# Designing a minibinder for molybdenum cofactor cytidylyltransferase

The target is molybdenum cofactor cytidylyltransferase from Clostridiaceae.

Target sequence: MISGIILAAGKGSRMGNDKLALPLEGKPILEHVIMSAKQSKLDEIILVWGRYRSSKELAEKYGIYACENKGFEMGMSTSIISGLGCISPQSEGVMFLLGDMPFVKALHINGLIETYEKNPKGIVMPMCDGKRGNPVLFSKIFYEELKQLKGDIGARGLITKHMEQVTSVTFYEDSTLRDIDTQEEYGKYRRGI

Starting binder: MSFEDMTDAEKAKARRLYKAAKKGDPDSQVEFYDYMAQLALKYGFPDLSEGYREEFEFYKSLQ

Structure prediction before any mutation:
Amino acid sequence: MISGIILAAGKGSRMGNDKLALPLEGKPILEHVIMSAKQSKLDEIILVWGRYRSSKELAEKYGIYACENKGFEMGMSTSIISGLGCISPQSEGVMFLLGDMPFVKALHINGLIETYEKNPKGIVMPMCDGKRGNPVLFSKIFYEELKQLKGDIGARGLITKHMEQVTSVTFYEDSTLRDIDTQEEYGKYRRGI
Amino acid sequence: MSFEDMTDAEKAKARRLYKAAKKGDPDSQVEFYDYMAQLALKYGFPDLSEGYREEFEFYKSLQ
Repeated sequence: MISGIILAAGKGSRMGNDKLALPLEGKPILEHVIMSAKQSKLDEIILVWGRYRSSKELAEKYGIYACENKGFEMGMSTSIISGLGCISPQSEGVMFLLGDMPFVKALHINGLIETYEKNPKGIVMPMCDGKRGNPVLFSKIFYEELKQLKGDIGARGLITKHMEQVTSVTFYEDSTLRDIDTQEEYGKYRRGI
Repeated sequence: MSFEDMTDAEKAKARRLYKAAKKGDPDSQVEFYDYMAQLALKYGFPDLSEGYREEFEFYKSLQ
């Protein structure tokens, strides 16, 4: 059983209020992530929300459990920990999907799952042009370390610590690198650049 | 098998086709996704191959 946790509890960005609700090709940015997760081979999907109830409401529209992170202002680690508390105890692995990465499609999620199933004790992450991408899939053997994360960095340090247990999947499309984090990025991607 | 087993020629072709596809025109997208579907199947990733095939079919419909 592989669980997906959509991280949508960011406290707002340099883009102003609720960036995940901004339209991209006629749908909220977050909706693209939800649809890709729903079309994938993930066995369970939950969404971690915090500041913006629109994220909760959108998850519920798709039948996805909306797990509240009341500590969202304390950094991304609190959202990871909250999500781990909301997944099934039968979960054998967890994939963290970023709510601001609308270009990750079900094919990328499925390719990571397919790779993980060949060696289900490690970490699977995408690589594009020598750069580490998202989403990242962790075996349950990492759950205790994930629960010990602090601050705003997320799981990057844990991945680096365990590089010998990382299997990388190379993608030539840059979909696994492209987040929407600034007004400039949103303007560019909305216009198709 | 993994994509790490790809030849240098296969890697170079995948990079060239994506560079062209990034411009957004359907013909270049069709060529890229067709090639990636073939590579994924060749290297033992049938689920990933099916996903690339779905992208291929979408862009083919736009031609």

All structures and binding outcomes here are computational predictions, not experimental measurements.

## The binder's helix 3 and the loop before it

Does the F45I mutant gain or lose affinity for the target?

Prediction: It loses affinity, so the starting design remains the parent, the best design so far and the one each mutant is built on and compared with. In the binder's loop, F45 rests against target E114, T115 and K118, whereas I45 reaches only E114. The shorter, branched isoleucine probably covers this target helix less well.

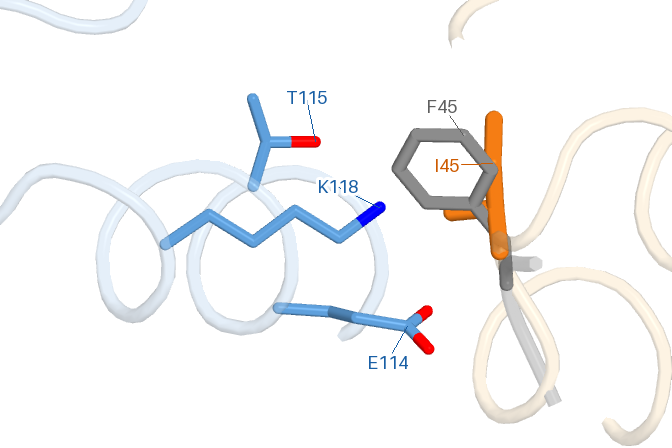
F45I, with the old side chain in gray, the new one in orange, and target E114, T115 and K118 in blue. The close-ups each come from a single predicted structure, whose polar contacts are dashed; a bond that most other predictions lack is treated as absent in the text.

Say we put Y52R into the binder. Gain, loss, or no real change in binding?

Prediction: A large loss. Y52, on helix 3, lies against target L107 and E173 and hydrogen-bonds to E173. Arginine still touches L107 and forms a salt bridge with E173, but binder Y18 loses its hydrogen bonds to target D174, and binder F32 parts from E173. A charge pair seems a poor substitute for the ring's fit.

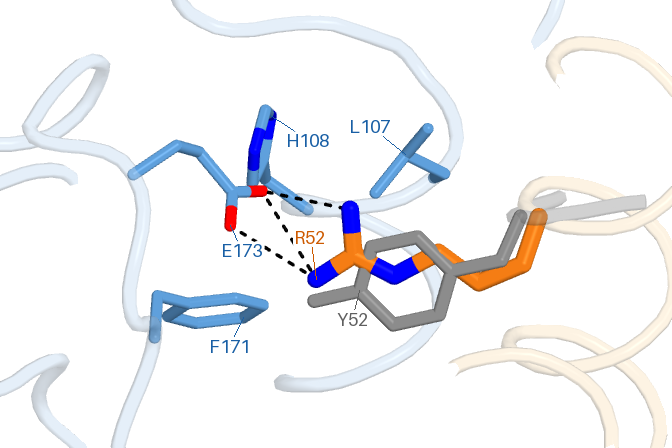
Y52R beside target L107, H108, F171 and E173.

Would you estimate that D47V improves, impairs, or maintains binding?

Prediction: It likely improves binding, and this mutant becomes the parent. D47, on helix 3, forms a salt bridge with target K41 but also holds its negative charge close to target E114. Valine keeps contact with both residues, along with the backbone hydrogen bond to E114. Relief of the repulsion plausibly outweighs losing the salt bridge and a hydrogen bond elsewhere, from binder E4 to target T170.

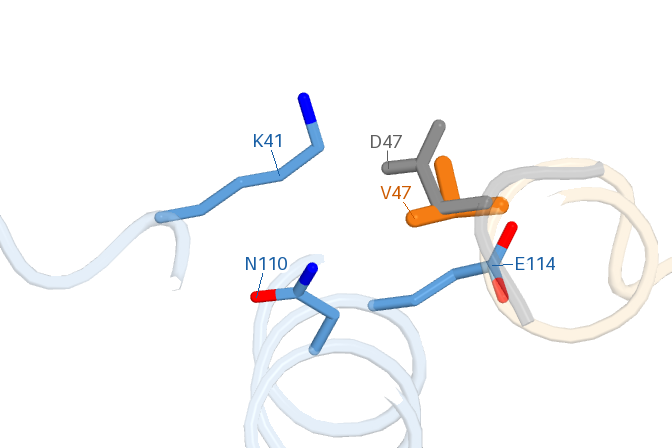
D47V beside target K41, N110 and E114.

## Around target Y172, E173 and E114

Does a mutant carrying both Y18W and F45M gain or lose affinity?

Prediction: It gains affinity, and both mutations join D47V in the parent. On helix 1, W18 keeps the tyrosine's contacts with target Y172 and E173 but no longer touches or hydrogen-bonds to D174. In the loop, M45 stays against target E114 and trades T115 and K118 for G111. A broader ring or a flexible methionine may fit better, but neither is tested alone, so neither can take the credit.

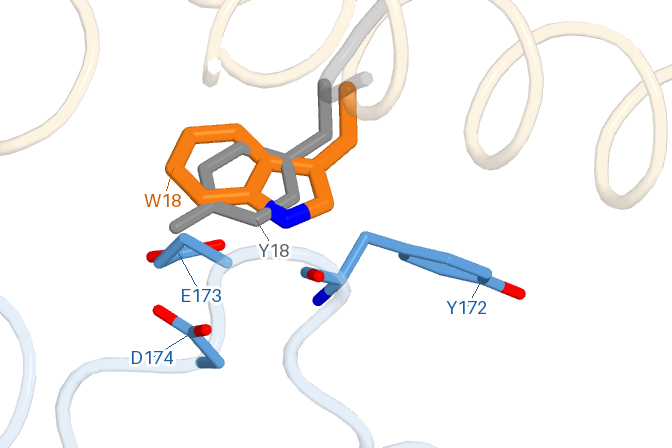
Y18W beside target Y172, E173 and D174.

Say we engineer R15W into this parent. Gain, loss, or no real change?

Prediction: A loss. R15, on helix 1, leans on target Y172, and tryptophan keeps that contact while also reaching target D129. However, binder L48 separates from target F171, and binder Y52 loses its contact and hydrogen bond with target E173. The bulky ring may win its new contact by displacing helix 3.

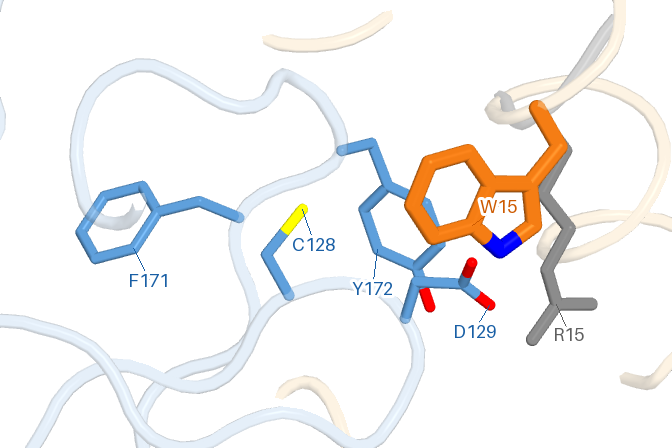
R15W beside target C128, D129, F171 and Y172.

## The binder's helices 2 and 3

Is Y52K likely to improve, impair, or maintain binding?

Prediction: It likely impairs binding severely. The parent's Y52 spans target L107 and E173, but the lysine mutant cannot be placed reliably on the target, so its contacts are unknown. Together with Y52R, this suggests that a flexible, positive side chain cannot stand in for the ring, even next to a glutamate.

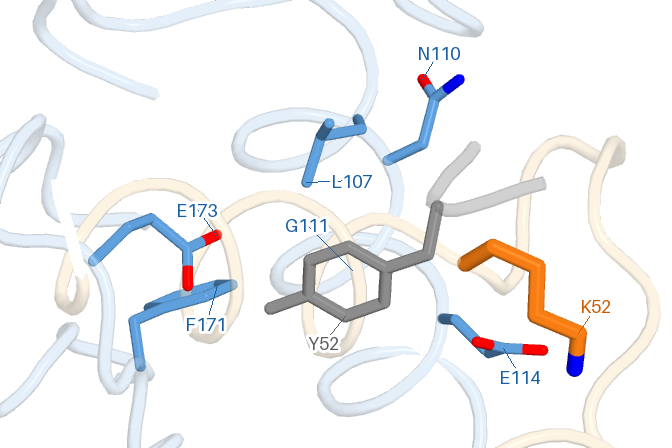
Y52K laid onto the parent's pose, with target residues including L107, F171 and E173.

Does the F32I mutant gain or lose affinity?

Prediction: It loses affinity. From helix 2, F32 presses against target Y172 and E173, while I32 makes no lasting contact with the target. Both side chains are hydrophobic, so the difference probably lies in the ring's reach and flat shape.

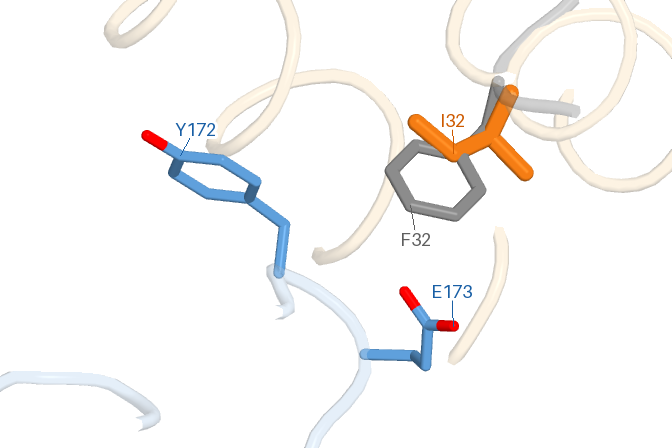
F32I beside target Y172 and E173.

Suppose we introduce L48F. Gain, loss, or no real change?

Prediction: A loss. L48, on helix 3, nestles among target L107, G111 and F171, and its backbone hydrogen-bonds to target E114. Phenylalanine keeps G111 and F171 and reaches V169, but gives up L107 and that bond. Binder K11, W18 and K22 gain contacts, while M36 leaves target Y172, M45 leaves G111, and G44 loses its backbone hydrogen bond to target K118. The larger ring appears to shift how the binder sits.

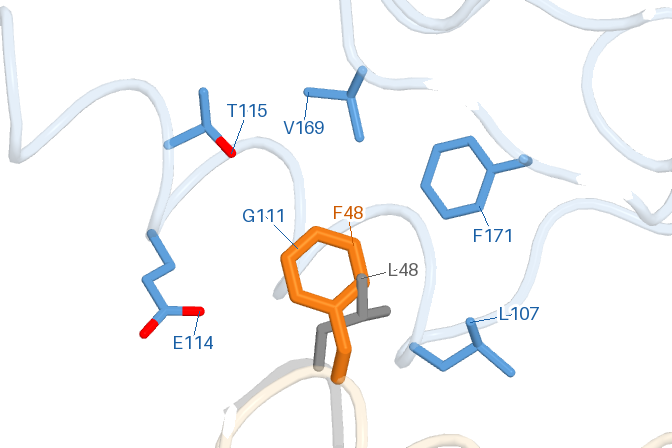
L48F among target residues including L107, G111, V169 and F171.

## The binder's helix 1 and its patch facing target E114

Would K11M together with W18F improve, impair, or maintain binding?

Prediction: The pair likely impairs binding. On helix 1, position 11 only grazes target Y172 with either side chain, and F18 meets target Y172 and E173 as W18 does. Elsewhere, binder M6 loses Y172, F32 loses E173, and L48 loses target F171. The smaller ring might support the surrounding interface less well, though its effect cannot be separated from that of K11M.

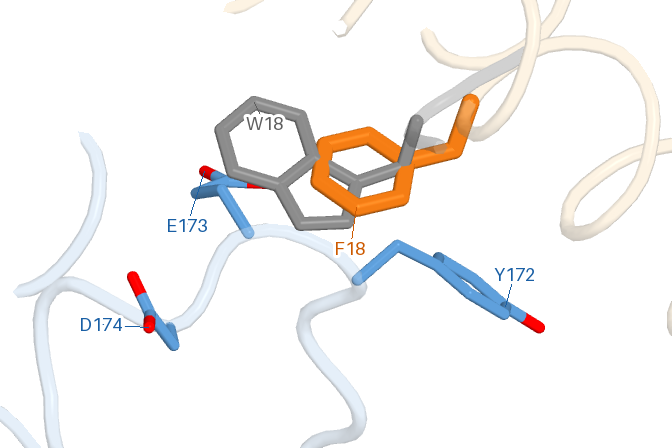
W18F beside target Y172, E173 and D174.

Does the mutant with M45D and V47H gain or lose affinity?

Prediction: It loses a great deal of affinity. D45 gives up methionine's contacts with target G111 and E114 and puts a negative charge near E114. H47 still touches E114 but loses the backbone hydrogen bond to it and the contact with target K41. Binder G44 and L48 also lose contacts, while M1, F3 and K11 gain some. Charge repulsion is a plausible contributor, in keeping with D47V, but either mutation could be responsible.

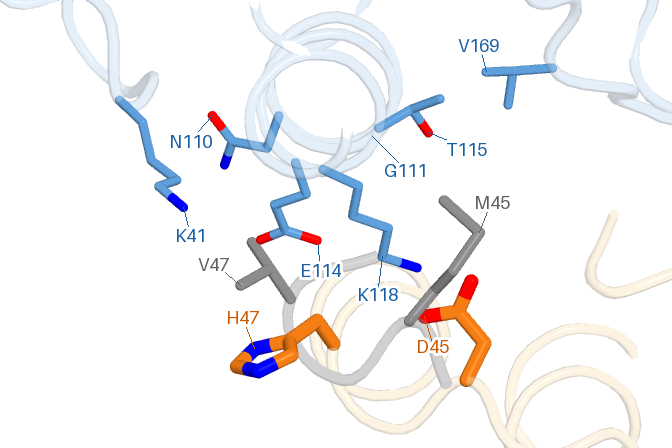
M45D and V47H with target residues including K41, G111, E114 and K118.

Say we combine K11M with R15Y. Gain, loss, or no real change?

Prediction: A loss. Position 11 again stays at the fringe of target Y172, and Y15 merely brushes that residue, where R15 rests against it. Arginine's long, flexible chain may follow the target ring better than tyrosine can, although K11M could also play a part.

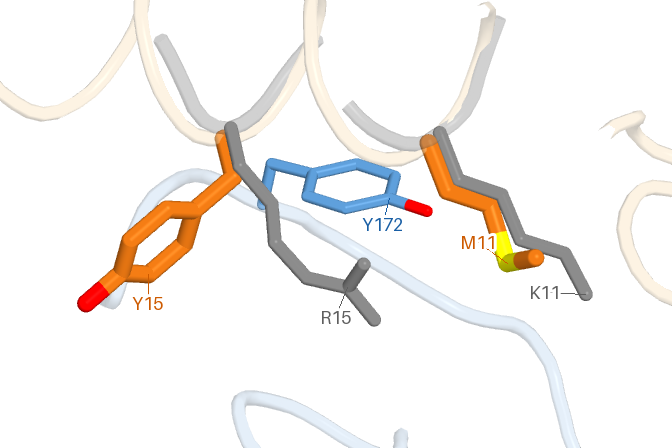
K11M and R15Y beside target Y172.

Do you expect M45N with L48H to improve, impair, or maintain binding?

Prediction: The pair likely impairs binding severely. N45 loses target G111 and hardly reaches E114, while H48 keeps only G111 from leucine's contacts. Binder F32 leaves target Y172, V47 leaves target K41, and the bond from G44 to target K118 disappears, though K11 and W18 pick up contacts. These more polar side chains seem ill suited to a patch otherwise covered by nonpolar ones.

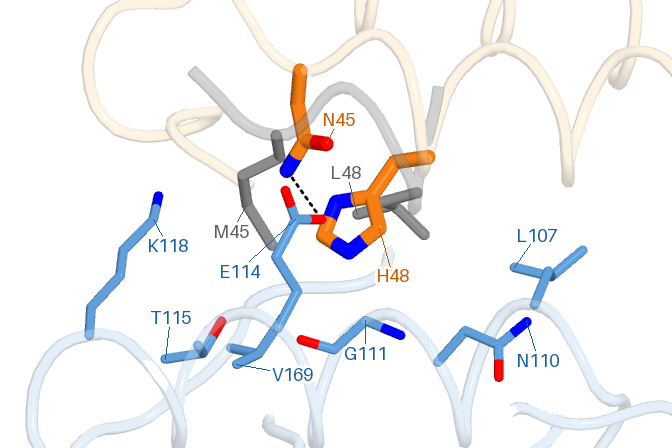
M45N and L48H with target residues including L107, G111, E114 and K118.

## Around target L107 and the stretch from V169 to E173

Does the F32Y mutant gain or lose affinity?

Prediction: Neither. Affinity is about the same, and the parent keeps F32. Tyrosine stays against target Y172 and replaces packing against E173 with hydrogen bonds to its backbone and side chain. Binder E4 also regains its bond to target T170. Set beside F32I, this suggests that the ring is what matters, perhaps because the added bonds only repay the cost of shedding water.

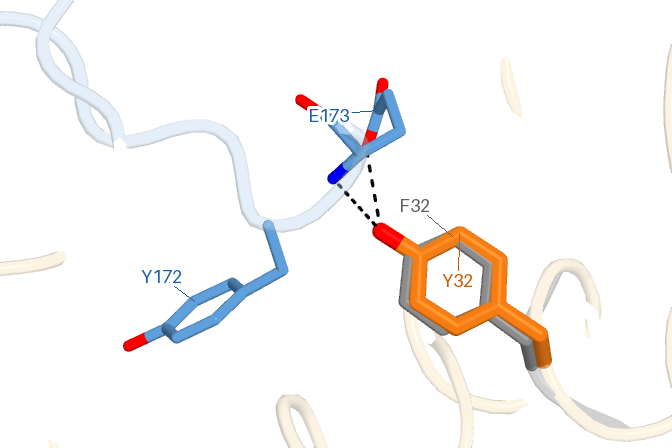
F32Y beside target Y172 and E173.

Suppose we make E55Q. Gain, loss, or no real change?

Prediction: No real change, and the mutation is not carried forward. In the parent, E55 on helix 3 touches target K105 and L107, while glutamine touches only L107. Neither the negative charge nor the K105 contact appears to contribute much.

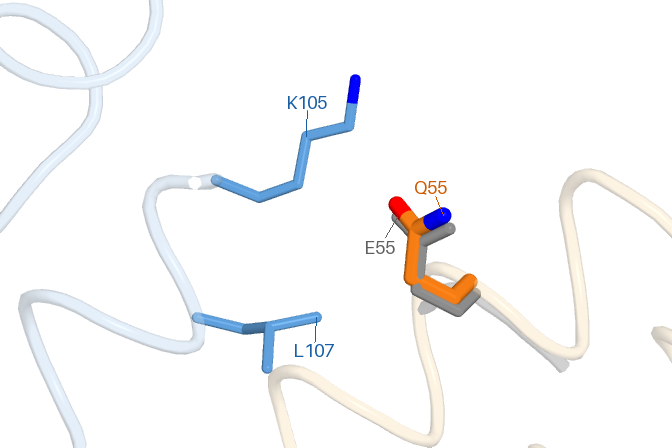
E55Q beside target K105 and L107.

Would you estimate that L48R improves, impairs, or maintains binding?

Prediction: It likely impairs binding severely. Arginine keeps target F171 and hydrogen-bonds to the backbone of T170, but loses L107, G111 and the backbone bond to E114. Binder G44 and M45 come away from the target helix, while F3, E4 and K11 gain contacts. A long, charged side chain probably cannot settle into the largely nonpolar space that leucine fills.

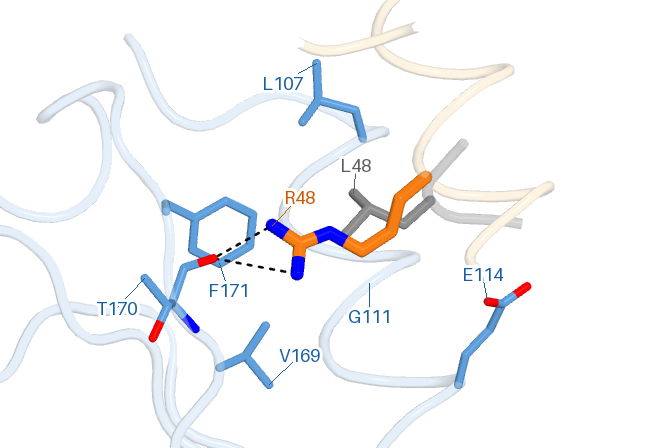
L48R among target residues including L107, G111, T170 and F171.

Does the mutant with W18Y and Y52F gain or lose affinity?

Prediction: It loses affinity. Y18 meets target Y172 and E173 as W18 does, without recovering the starting design's bonds to D174. F52 keeps target L107 and gains F171, but loses its contact and hydrogen bond with E173. The missing hydroxyl at 52, the smaller ring at 18, or both could explain the result.

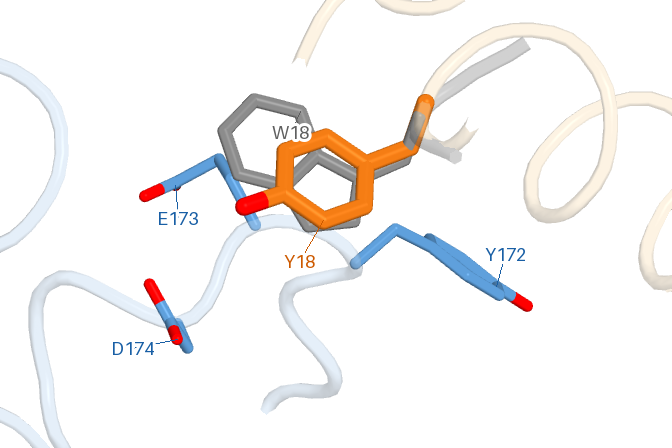
W18Y beside target Y172, E173 and D174.

Say we engineer F3Y into the binder. Gain, loss, or no real change?

Prediction: No real change, so F3 stays. In the binder's N-terminal loop, F3 just skims target T170, and tyrosine skims V169 and T170. The position seems too peripheral for an added hydroxyl to matter.

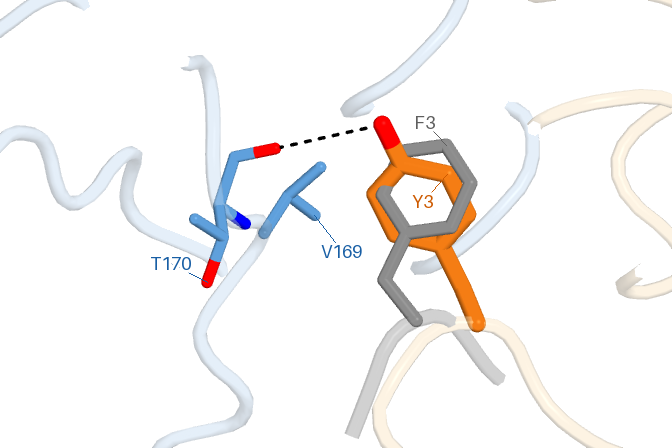
F3Y beside target V169 and T170.

## The whole interface

The best design overall carries Y18W, F45M and D47V. It is predicted to bind better than the starting design, and its interface is modelled with confidence.

Final binder: MSFEDMTDAEKAKARRLWKAAKKGDPDSQVEFYDYMAQLALKYGMPVLSEGYREEFEFYKSLQ

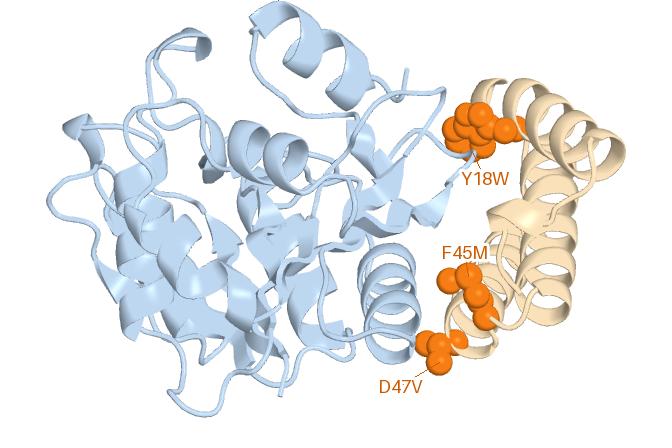
The final complex, with the target in pale blue, the binder in pale orange, and the side chains changed by Y18W, F45M and D47V as orange spheres.

The predictions favor a binder that covers both the target helix running from L107 to K118 and the target loop around Y172. Against the helix, they favor uncharged, nonpolar side chains: methionine at binder position 45, valine at 47 and leucine at 48. Backbone hydrogen bonds from binder G44 to target K118, and from V47 and L48 to target E114, accompany that fit.

Against the loop, they favor aromatic rings: phenylalanine or tyrosine at binder position 32, tyrosine at 52 to link target L107 and E173, and tryptophan at 18, whose gain is seen only together with M45. Binder M6, A14, R15 and M36 complete the surroundings of target Y172, while positions 3 and 55 tolerate the conservative mutations tried.

The predictions argue against negative charge near target E114, positive charge at binder position 52, bulky or polar replacements at 48, a short side chain at 32, and large rings at 15. They also discourage adding a salt bridge or hydrogen bond at the expense of the packing around it.